Design review of a minibinder against a MarR family regulator

The target is a DNA-binding MarR family transcriptional regulator from Micromonosporaceae.

Target sequence: MSVEERWLTEAQARAWSQFIRTSQRLEQRLDRDLKSGHDLSHTQYEILVRLADPGTATGNVRMSDLAADLVTAKSAATYQIGQLVERGLVARVKCAEDARTTYVTLTDAGRELLGRAAPDHLGRVRELFLDGLSAAELEMLTDALDRTCARIIAARKRRS

Starting binder sequence: MRVEEILKLASGFPPESAKLLKRLIRLLEEKIKNSKGDPELQKRYKRVLRAVARFIEERLSSGSSSDSEVAEFVDKVEFYLQLI

Here is the predicted structure of the unmutated complex.
Amino acid sequence: MSVEERWLTEAQARAWSQFIRTSQRLEQRLDRDLKSGHDLSHTQYEILVRLADPGTATGNVRMSDLAADLVTAKSAATYQIGQLVERGLVARVKCAEDARTTYVTLTDAGRELLGRAAPDHLGRVRELFLDGLSAAELEMLTDALDRTCARIIAARKRRS
Amino acid sequence: MRVEEILKLASGFPPESAKLLKRLIRLLEEKIKNSKGDPELQKRYKRVLRAVARFIEERLSSGSSSDSEVAEFVDKVEFYLQLI
């Protein structure tokens, strides 16, 4: 087995380094801008987006599902939810049939804040990242990430 | 429920509301088709389409359809679709 079969090629190493480092820089900048403009961390913004999903029958999301969707520890999600509840942006709802299950929902104030923050946030995403790419580059990026996502999902199913 | 069935139900609303609902349903159909590489995103779009279907069914079965309620619902869905 050659060294190239076990190690990254030069192109692979550059692509990997740029992808992971740029993603981290973008996240940090978006977090800073959300905090300064709207008093939201990037994680709190994503919580509000997830709770805005009209696809739930009651508008309520189970805490465990929310934590899983955010790719974060349940304790970290619980802390962020607590902060949002104190600000009146999110509310906890108990399940009448199972008191051990806690649901979370977006309040009107939370929906209003999201309505103000989302255009600014997406504008920054466009300015820092997407507007710098041609239509062809966006298609190539999407195609590559679609394949990567599919591989990640397939690997998870084989693990069980 | 199939998209075609949901579109037919939307015709039970006043003309402006039916137009808004049908445009939204067709947009969701296209997003579902175009999210082939992201099963999680595709699942979100399907969930939203089911919410639209439920909204239509509930309004038709109650015999009440306010154009302002339809416009508000469509606005909320379209806003969410901009975020994902």
């Amino acid at each position: 087995m050659s060294v190239e079969e076990r190690w990254l090629t030069e192109a692979q190493a550059r692509a990997w380094s740029q992808f992971i480092r740029t993603s981290q820089r973008l996240e940090q900048r978006l977090d800073r801008d959300l905090k300064s403009g709207h008093d939201l961390s990037h994680t709190q913004y994503e919580i509000l987006v997830r709770l805005a999903d009209p696809g739930t029958a009651t508008g309520n999301v189970r805490m465990s599902d929310l934590a899983a969707d955010l790719v974060t520890a349940k304790s970290a999600a619980t802390y962020q939810i607590g902060q949002l509840v104190e600000r009146g942006l999110v509310a906890r709802v108990k399940c009448a049939e199972d008191a051990r299950t806690t649901y979370v929902t977006l309040t009107d104030a939370g929906r209003e804040l999201l309505g103000r923050a989302a255009p600014d946030h997406l504008g920054r995403v466009r300015e820092l990242f997407l507007d710098g790419l041609s239509a062809a580059e966006l298609e190539m990026l999407t195609d590559a990430l679609d394949r990567t996502c599919a591989r990640i999902i397939a690997a998870r199913k084989r693990r069980s | 429920m199939r998209v075609e069935e949901i579109l037919k139900l939307a015709s039970g609303f006043p003309p402006e509301s039916a137009k808004l609902l049908k445009r939204l349903i067709r947009l969701l159909e296209e997003k579902i088709k175009n999210s082939k590489g992201d099963p999680e995103l595709q699942k979100r779009y399907k969930r939203v389409l089911r919410a639209v279907a439920r909204f239509i069914e509930e309004r038709l079965s109650s015999g009440s359809s306010s154009d302002s309620e339809v416009a508000e619902f469509v606005d909320k869905v379209e806003f969410y679709l901009q975020l994902i």

Every structure and every effect on binding described here is predicted by computation, not measured.

The first step puts lysine in place of Arg47, in the binder's third helix. The arginine forms a salt bridge with target Asp53, rests against Gly55 and lies near the like charge of Arg50. Should this replacement be adopted, the target is predicted to be held about equally tightly, so the starting design remains the running best. Lysine keeps the salt bridge and the Gly55 contact and avoids Arg50, while binder Pro39 loses touch with target Ile153. Either positive side chain appears to serve.

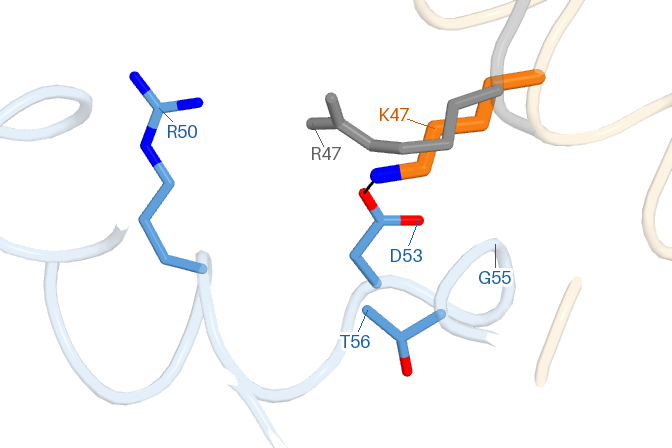
Lysine (orange) in place of binder Arg47 (gray), with target Arg50, Asp53, Gly55 and Thr56 in blue. Throughout, dashed lines are the polar contacts of just the one model drawn; the text counts only contacts that most of the models share.

The next step pairs serine in place of Gln82 with phenylalanine in place of Leu83, both in the binder's fourth helix. The glutamine only grazes target Leu122, whereas the leucine sits against target Val49 and Leu114. If these replacements were made, binding would probably be compromised, and they are dropped. The variant has no reliable modelled position on the target. The ring may fit poorly where leucine sat, but the two changes cannot be separated.

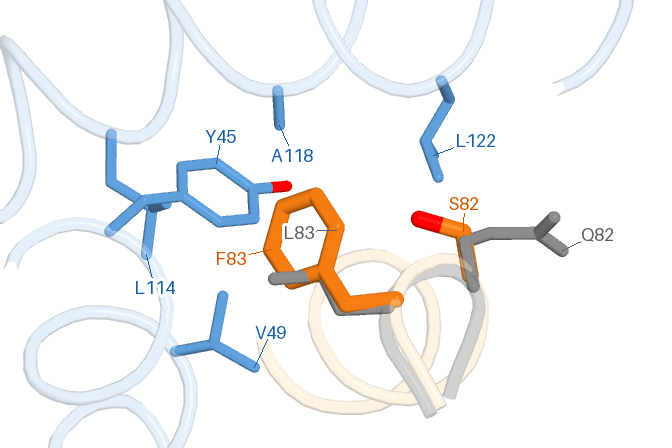
Phenylalanine in place of Leu83 and serine in place of Gln82, with target Tyr45, Val49, Leu114, Ala118 and Leu122.

Lysine in place of Arg47 now comes with tryptophan in place of Leu83, altering both the partner of target Asp53 and the side chain against target Val49 and Leu114. One would expect this variant to bind far more weakly than the running best, and it is set aside. Its placement is too uncertain to read contacts from. Since the lysine alone makes little difference, tryptophan is the likely cause, perhaps through its bulk.

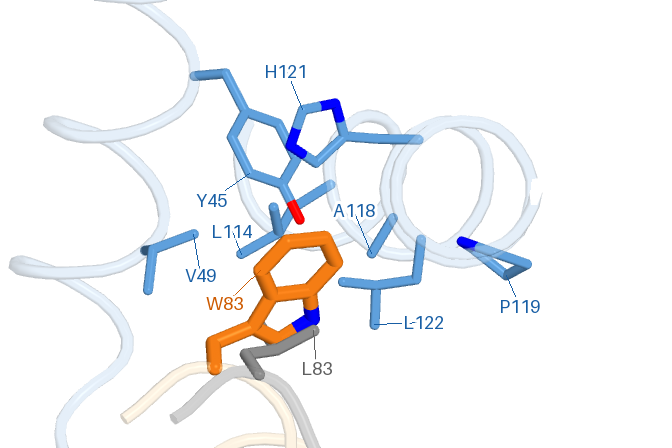
Tryptophan in place of Leu83, laid onto the earlier design's pose, among target residues including Val49, Leu114, Ala118 and Leu122.

Arginine in place of Glu30 reverses a charge in the binder's second helix, at a position with no lasting target contact. Introducing it leaves the predicted affinity about unchanged, and it is not kept. The arginine finds no steady partner either, which probably explains why the sign of the charge matters so little.

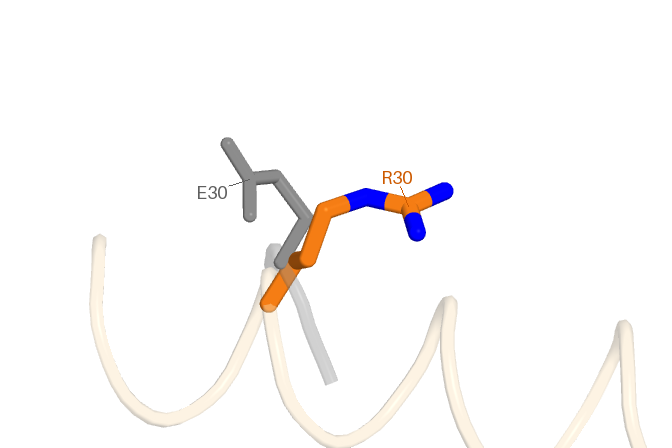
Arginine in place of Glu30, with no target residue near enough to draw.

The following step tries methionine in place of Gln82, the binder residue that brushes target Leu122. Should it be adopted, the target is expected to be held about as tightly as before, so glutamine stays. Methionine makes the same glancing contact, apparently too slight for its greater hydrophobicity to count.

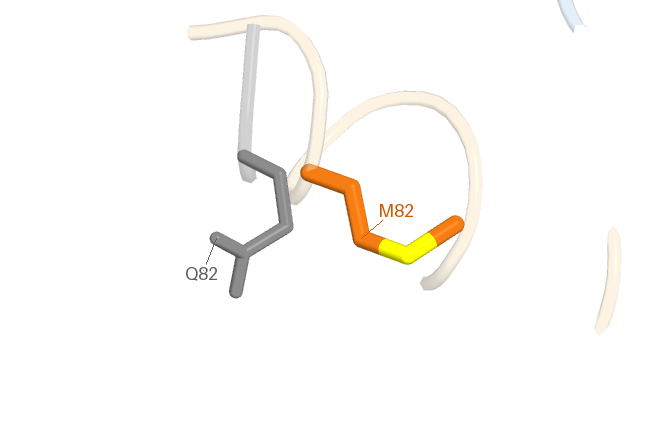
Methionine in place of Gln82, with no target residue within drawing range.

Alanine in place of Leu83 trims the binder side chain that meets target Val49 and Leu114 to a methyl group. If this replacement were made, binding would probably suffer, and leucine is retained. Alanine still touches Val49 but no longer reaches Leu114. A backbone hydrogen bond to target Tyr45 appears, and binder Ile84 settles against Val49, yet these gains seem not to repay the loss of leucine's nonpolar surface.

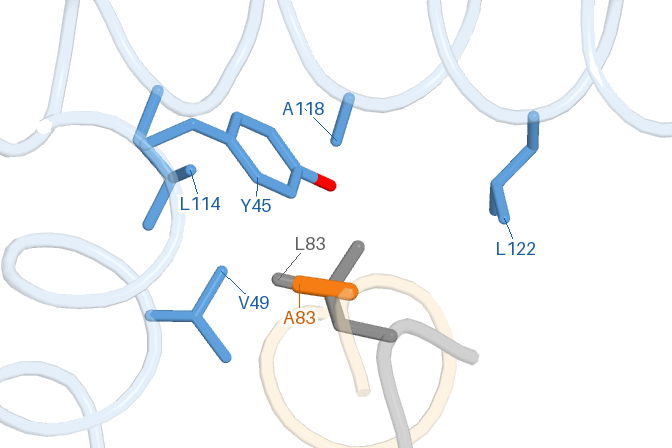
Alanine in place of Leu83, with target Tyr45, Val49, Leu114, Ala118 and Leu122.

Next, lysine in place of Gly37 accompanies phenylalanine in place of Leu83. The glycine, in a binder loop, skims target Asp146, Cys149 and Ala150, and the leucine lies on target Val49 and Leu114. One would expect much weaker binding than with the running best, and neither replacement goes forward. No dependable bound arrangement emerges. Both variants with this phenylalanine fare badly, which casts suspicion on the ring, although the lysine may add harm of its own.

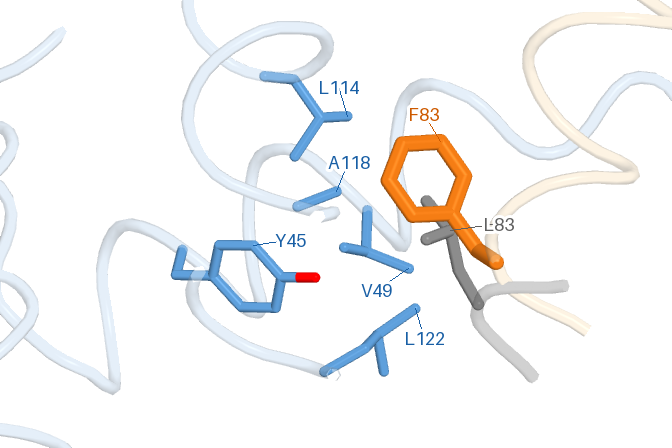
Phenylalanine in place of Leu83, with target Tyr45, Val49, Leu114, Ala118 and Leu122.

Another step combines arginine in place of Lys76 with valine in place of Leu83, both in the binder's fourth helix. The lysine lies near the positive charge of target Arg111, and the leucine contacts target Val49 and Leu114. Introducing the pair lowers the predicted affinity, so the running best stands. The variant cannot be placed on the target with confidence. Arginine retains the positive charge and valine has less reach than leucine, but the share of each in the loss is unknown.

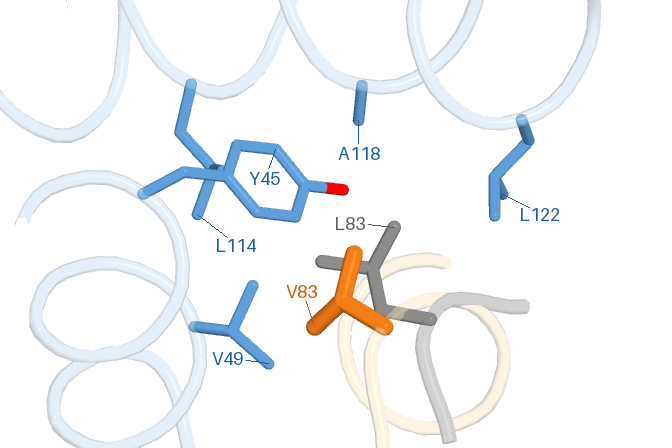
Valine in place of Leu83, laid onto the earlier design's pose, with target Tyr45, Val49, Leu114, Ala118 and Leu122.

Tyrosine in place of Lys76 changes the same binder neighbour of target Arg111, this time alone. Should it be adopted, the target is predicted to be held more tightly, and this variant becomes the running best. The tyrosine lies against target Pro54 and Arg111, and forms hydrogen bonds with Arg111 and the backbone of target Ala52. The gain plausibly comes from trading charge repulsion for a neutral ring that offers both a packing surface and a hydroxyl group.

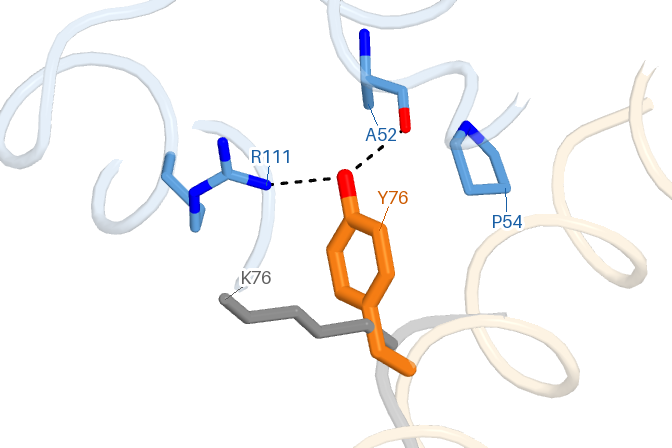
Tyrosine in place of Lys76, with target Ala52, Pro54 and Arg111.

With Tyr76 carried forward, the binder receives isoleucine in place of Gln82, which lightly touches target Leu122. If this replacement were made, binding would probably be weakened, and it is discarded. Isoleucine also just grazes Leu122. Elsewhere, binder Tyr76 gains packing against target Ala52, while binder Leu83 loses the contact with target Ala118 that it has in the running best. Since methionine was tolerated earlier, isoleucine's branching close to the backbone may be what disturbs the neighbouring leucine.

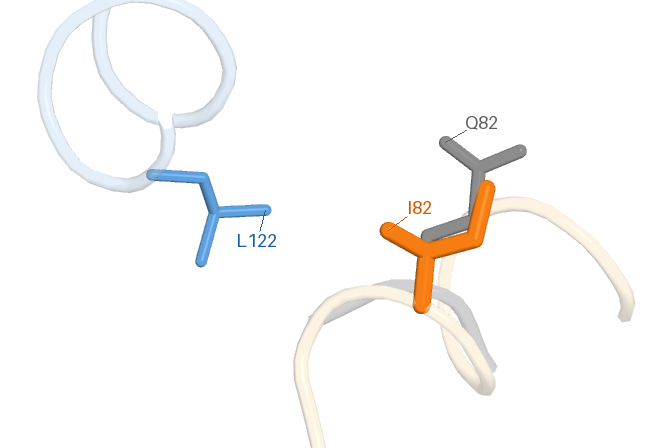
Isoleucine in place of Gln82, with target Leu122.

Valine in place of Gly37 adds a side chain to the binder loop, where the glycine now only skirts target Asp146 and Cys149. One would expect this variant to bind more tightly than the running best, and it takes over that role. Valine rests against Asp146. A small nonpolar group may turn a marginal contact into a steady one, and replacing glycine may also make the loop less flexible.

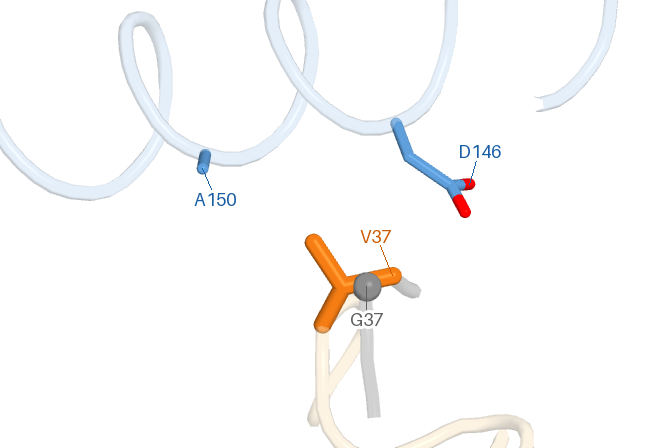
Valine in place of Gly37, with target Asp146 and Ala150.

On the binder carrying Val37 and Tyr76, the next step puts tyrosine in place of Leu83, which here contacts target Val49, Leu114 and Ala118. Introducing it sharply decreases the computed affinity, and leucine stays. Tyrosine touches target Val49, Ala118 and Leu122 and forms a hydrogen bond to the Ala118 backbone, but both this position and binder Phe79 lose contact with target Leu114. The longer, more polar side chain seems to upset the local fit by more than a hydrogen bond can make up for.

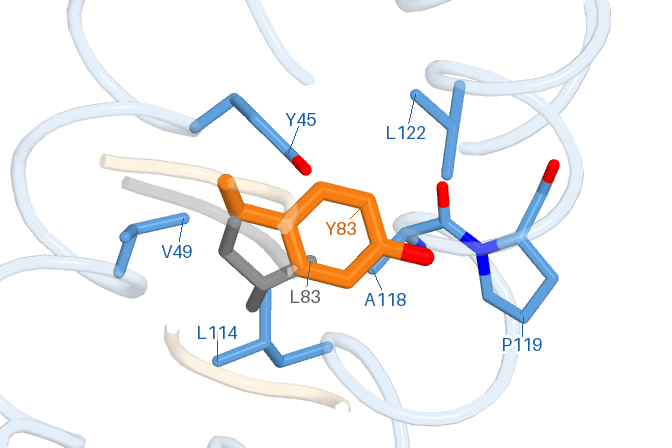
Tyrosine in place of Leu83, among target residues including Val49, Leu114, Ala118 and Leu122.

Glycine in place of Ala53 removes a methyl group from the binder's third helix, at a site with no persistent target contact. Should it be adopted, the modelled hold on the target will be much the same, and alanine is kept. Glycine makes no steady contact either, and binder Ala51 parts from target Pro54, apparently at little cost.

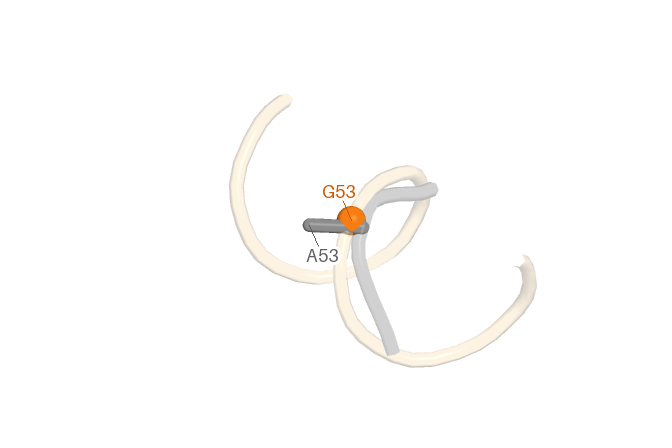
Glycine in place of binder Ala53, with no target residue close enough to show.

In the same binder helix, asparagine in place of Arg54 shortens a side chain that leans on target Ala57. If this replacement were made, binding would probably be about untouched, so the running best is unchanged. Asparagine has no stable contact with the target, while binder Glu40 gains a salt bridge to target Arg156. Either the arginine contributes little or the new bridge offsets its loss.

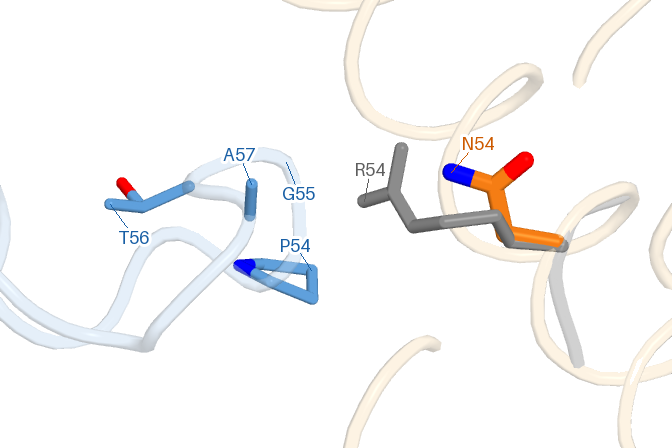
Asparagine in place of binder Arg54, with target Pro54, Gly55, Thr56 and Ala57.

Valine in place of Leu28 alters a residue in the binder's second helix that has no regular partner on the target. One would expect this variant to bind about as tightly as the running best, and it is not taken up. Valine likewise stays off the interface. Binder Glu40 comes near the like charge of target Asp69, with no evident penalty.

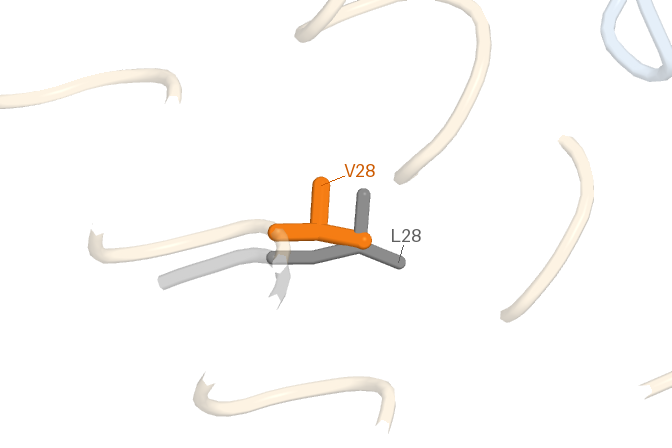
Valine in place of Leu28, with no target residue near enough to draw.

Lysine in place of Ser68 adds a positive charge to the binder's fourth helix, where the serine makes no consistent target contact. Introducing it leaves the predicted affinity essentially as it was, and serine remains. The lysine also lacks a steady partner, so its charge probably has little to act on.

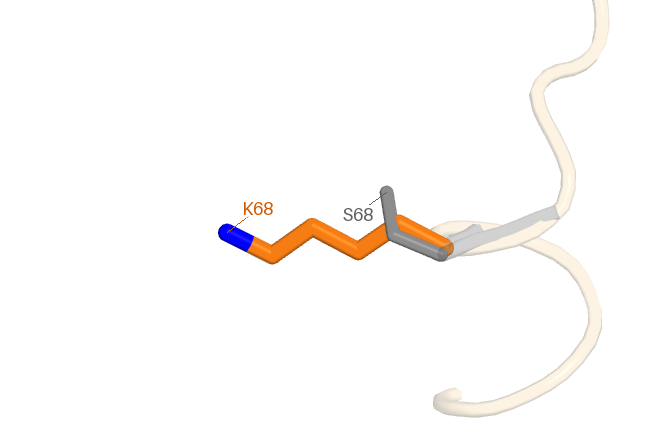
Lysine in place of Ser68, with no target residue within drawing range.

Threonine in place of Leu28 is then combined with tryptophan in place of Phe79. The leucine is off the interface, while the phenylalanine, in the binder's fourth helix, lies against target Leu114, Gly115 and Ala118. Should both be adopted, the target is predicted to be held more tightly, and the pair enters the running best. Tryptophan keeps Leu114 and reaches target Ala52, giving up Gly115 and Ala118; threonine makes no steady contact. Salt bridges form from binder Glu40 to target Arg156 and from binder Arg47 to target Asp69, while binder Leu83 loses Leu114. The broader ring spanning Ala52 and Leu114 is a plausible explanation, but neither replacement is tried alone, so the credit belongs to the pair.

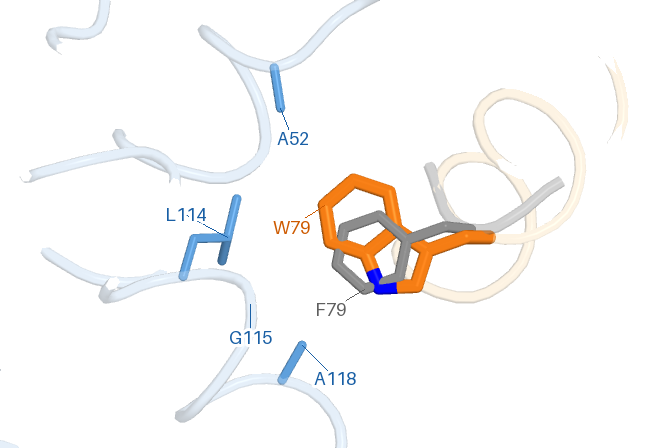
Tryptophan in place of Phe79, with target Ala52, Leu114, Gly115 and Ala118.

The best design overall carries Thr28, Val37, Tyr76 and Trp79. It is predicted to bind far better than the starting design, and its interface is modelled with confidence.

Final binder sequence: MRVEEILKLASGFPPESAKLLKRLIRLTEEKIKNSKVDPELQKRYKRVLRAVARFIEERLSSGSSSDSEVAEFVDYVEWYLQLI

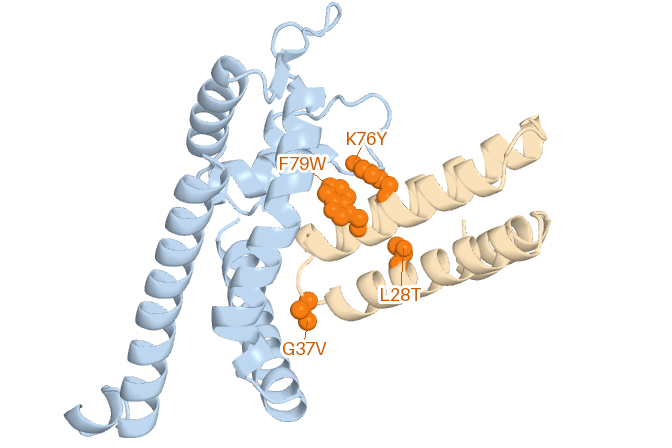
The whole final complex, with the target pale blue, the binder pale orange and the side chains that differ from the start as orange spheres.

The predictions favor a binder whose fourth helix presents aromatic and aliphatic side chains to the target's Val49 to Pro54 stretch and to Leu114, Ala118 and Leu122. At binder position 76 they prefer tyrosine to lysine, with the ring on target Pro54 and a hydrogen bond to the Ala52 backbone. Tryptophan at position 79 is favored when paired with threonine at 28. Position 83 does best with leucine, which ends up against target Val49, Ala118 and Leu122. Binder Val48, Ala51, Val77 and Tyr80 gather around target Pro54, and Tyr80 also forms a hydrogen bond with target Asp53, though no replacement tests these residues.

Around that core, the predictions favor valine over glycine at binder position 37, against target Asp146, and accept either arginine or lysine at 47, opposite target Asp53. In the best design, binder Arg47 also pairs with target Asp69, and binder Glu40 with target Arg156. Single replacements away from the interface offer little predicted benefit. The choices to avoid are isoleucine at binder position 82 and, above all, a smaller or aromatic side chain at 83, since every variant tried without that leucine is predicted to bind more weakly.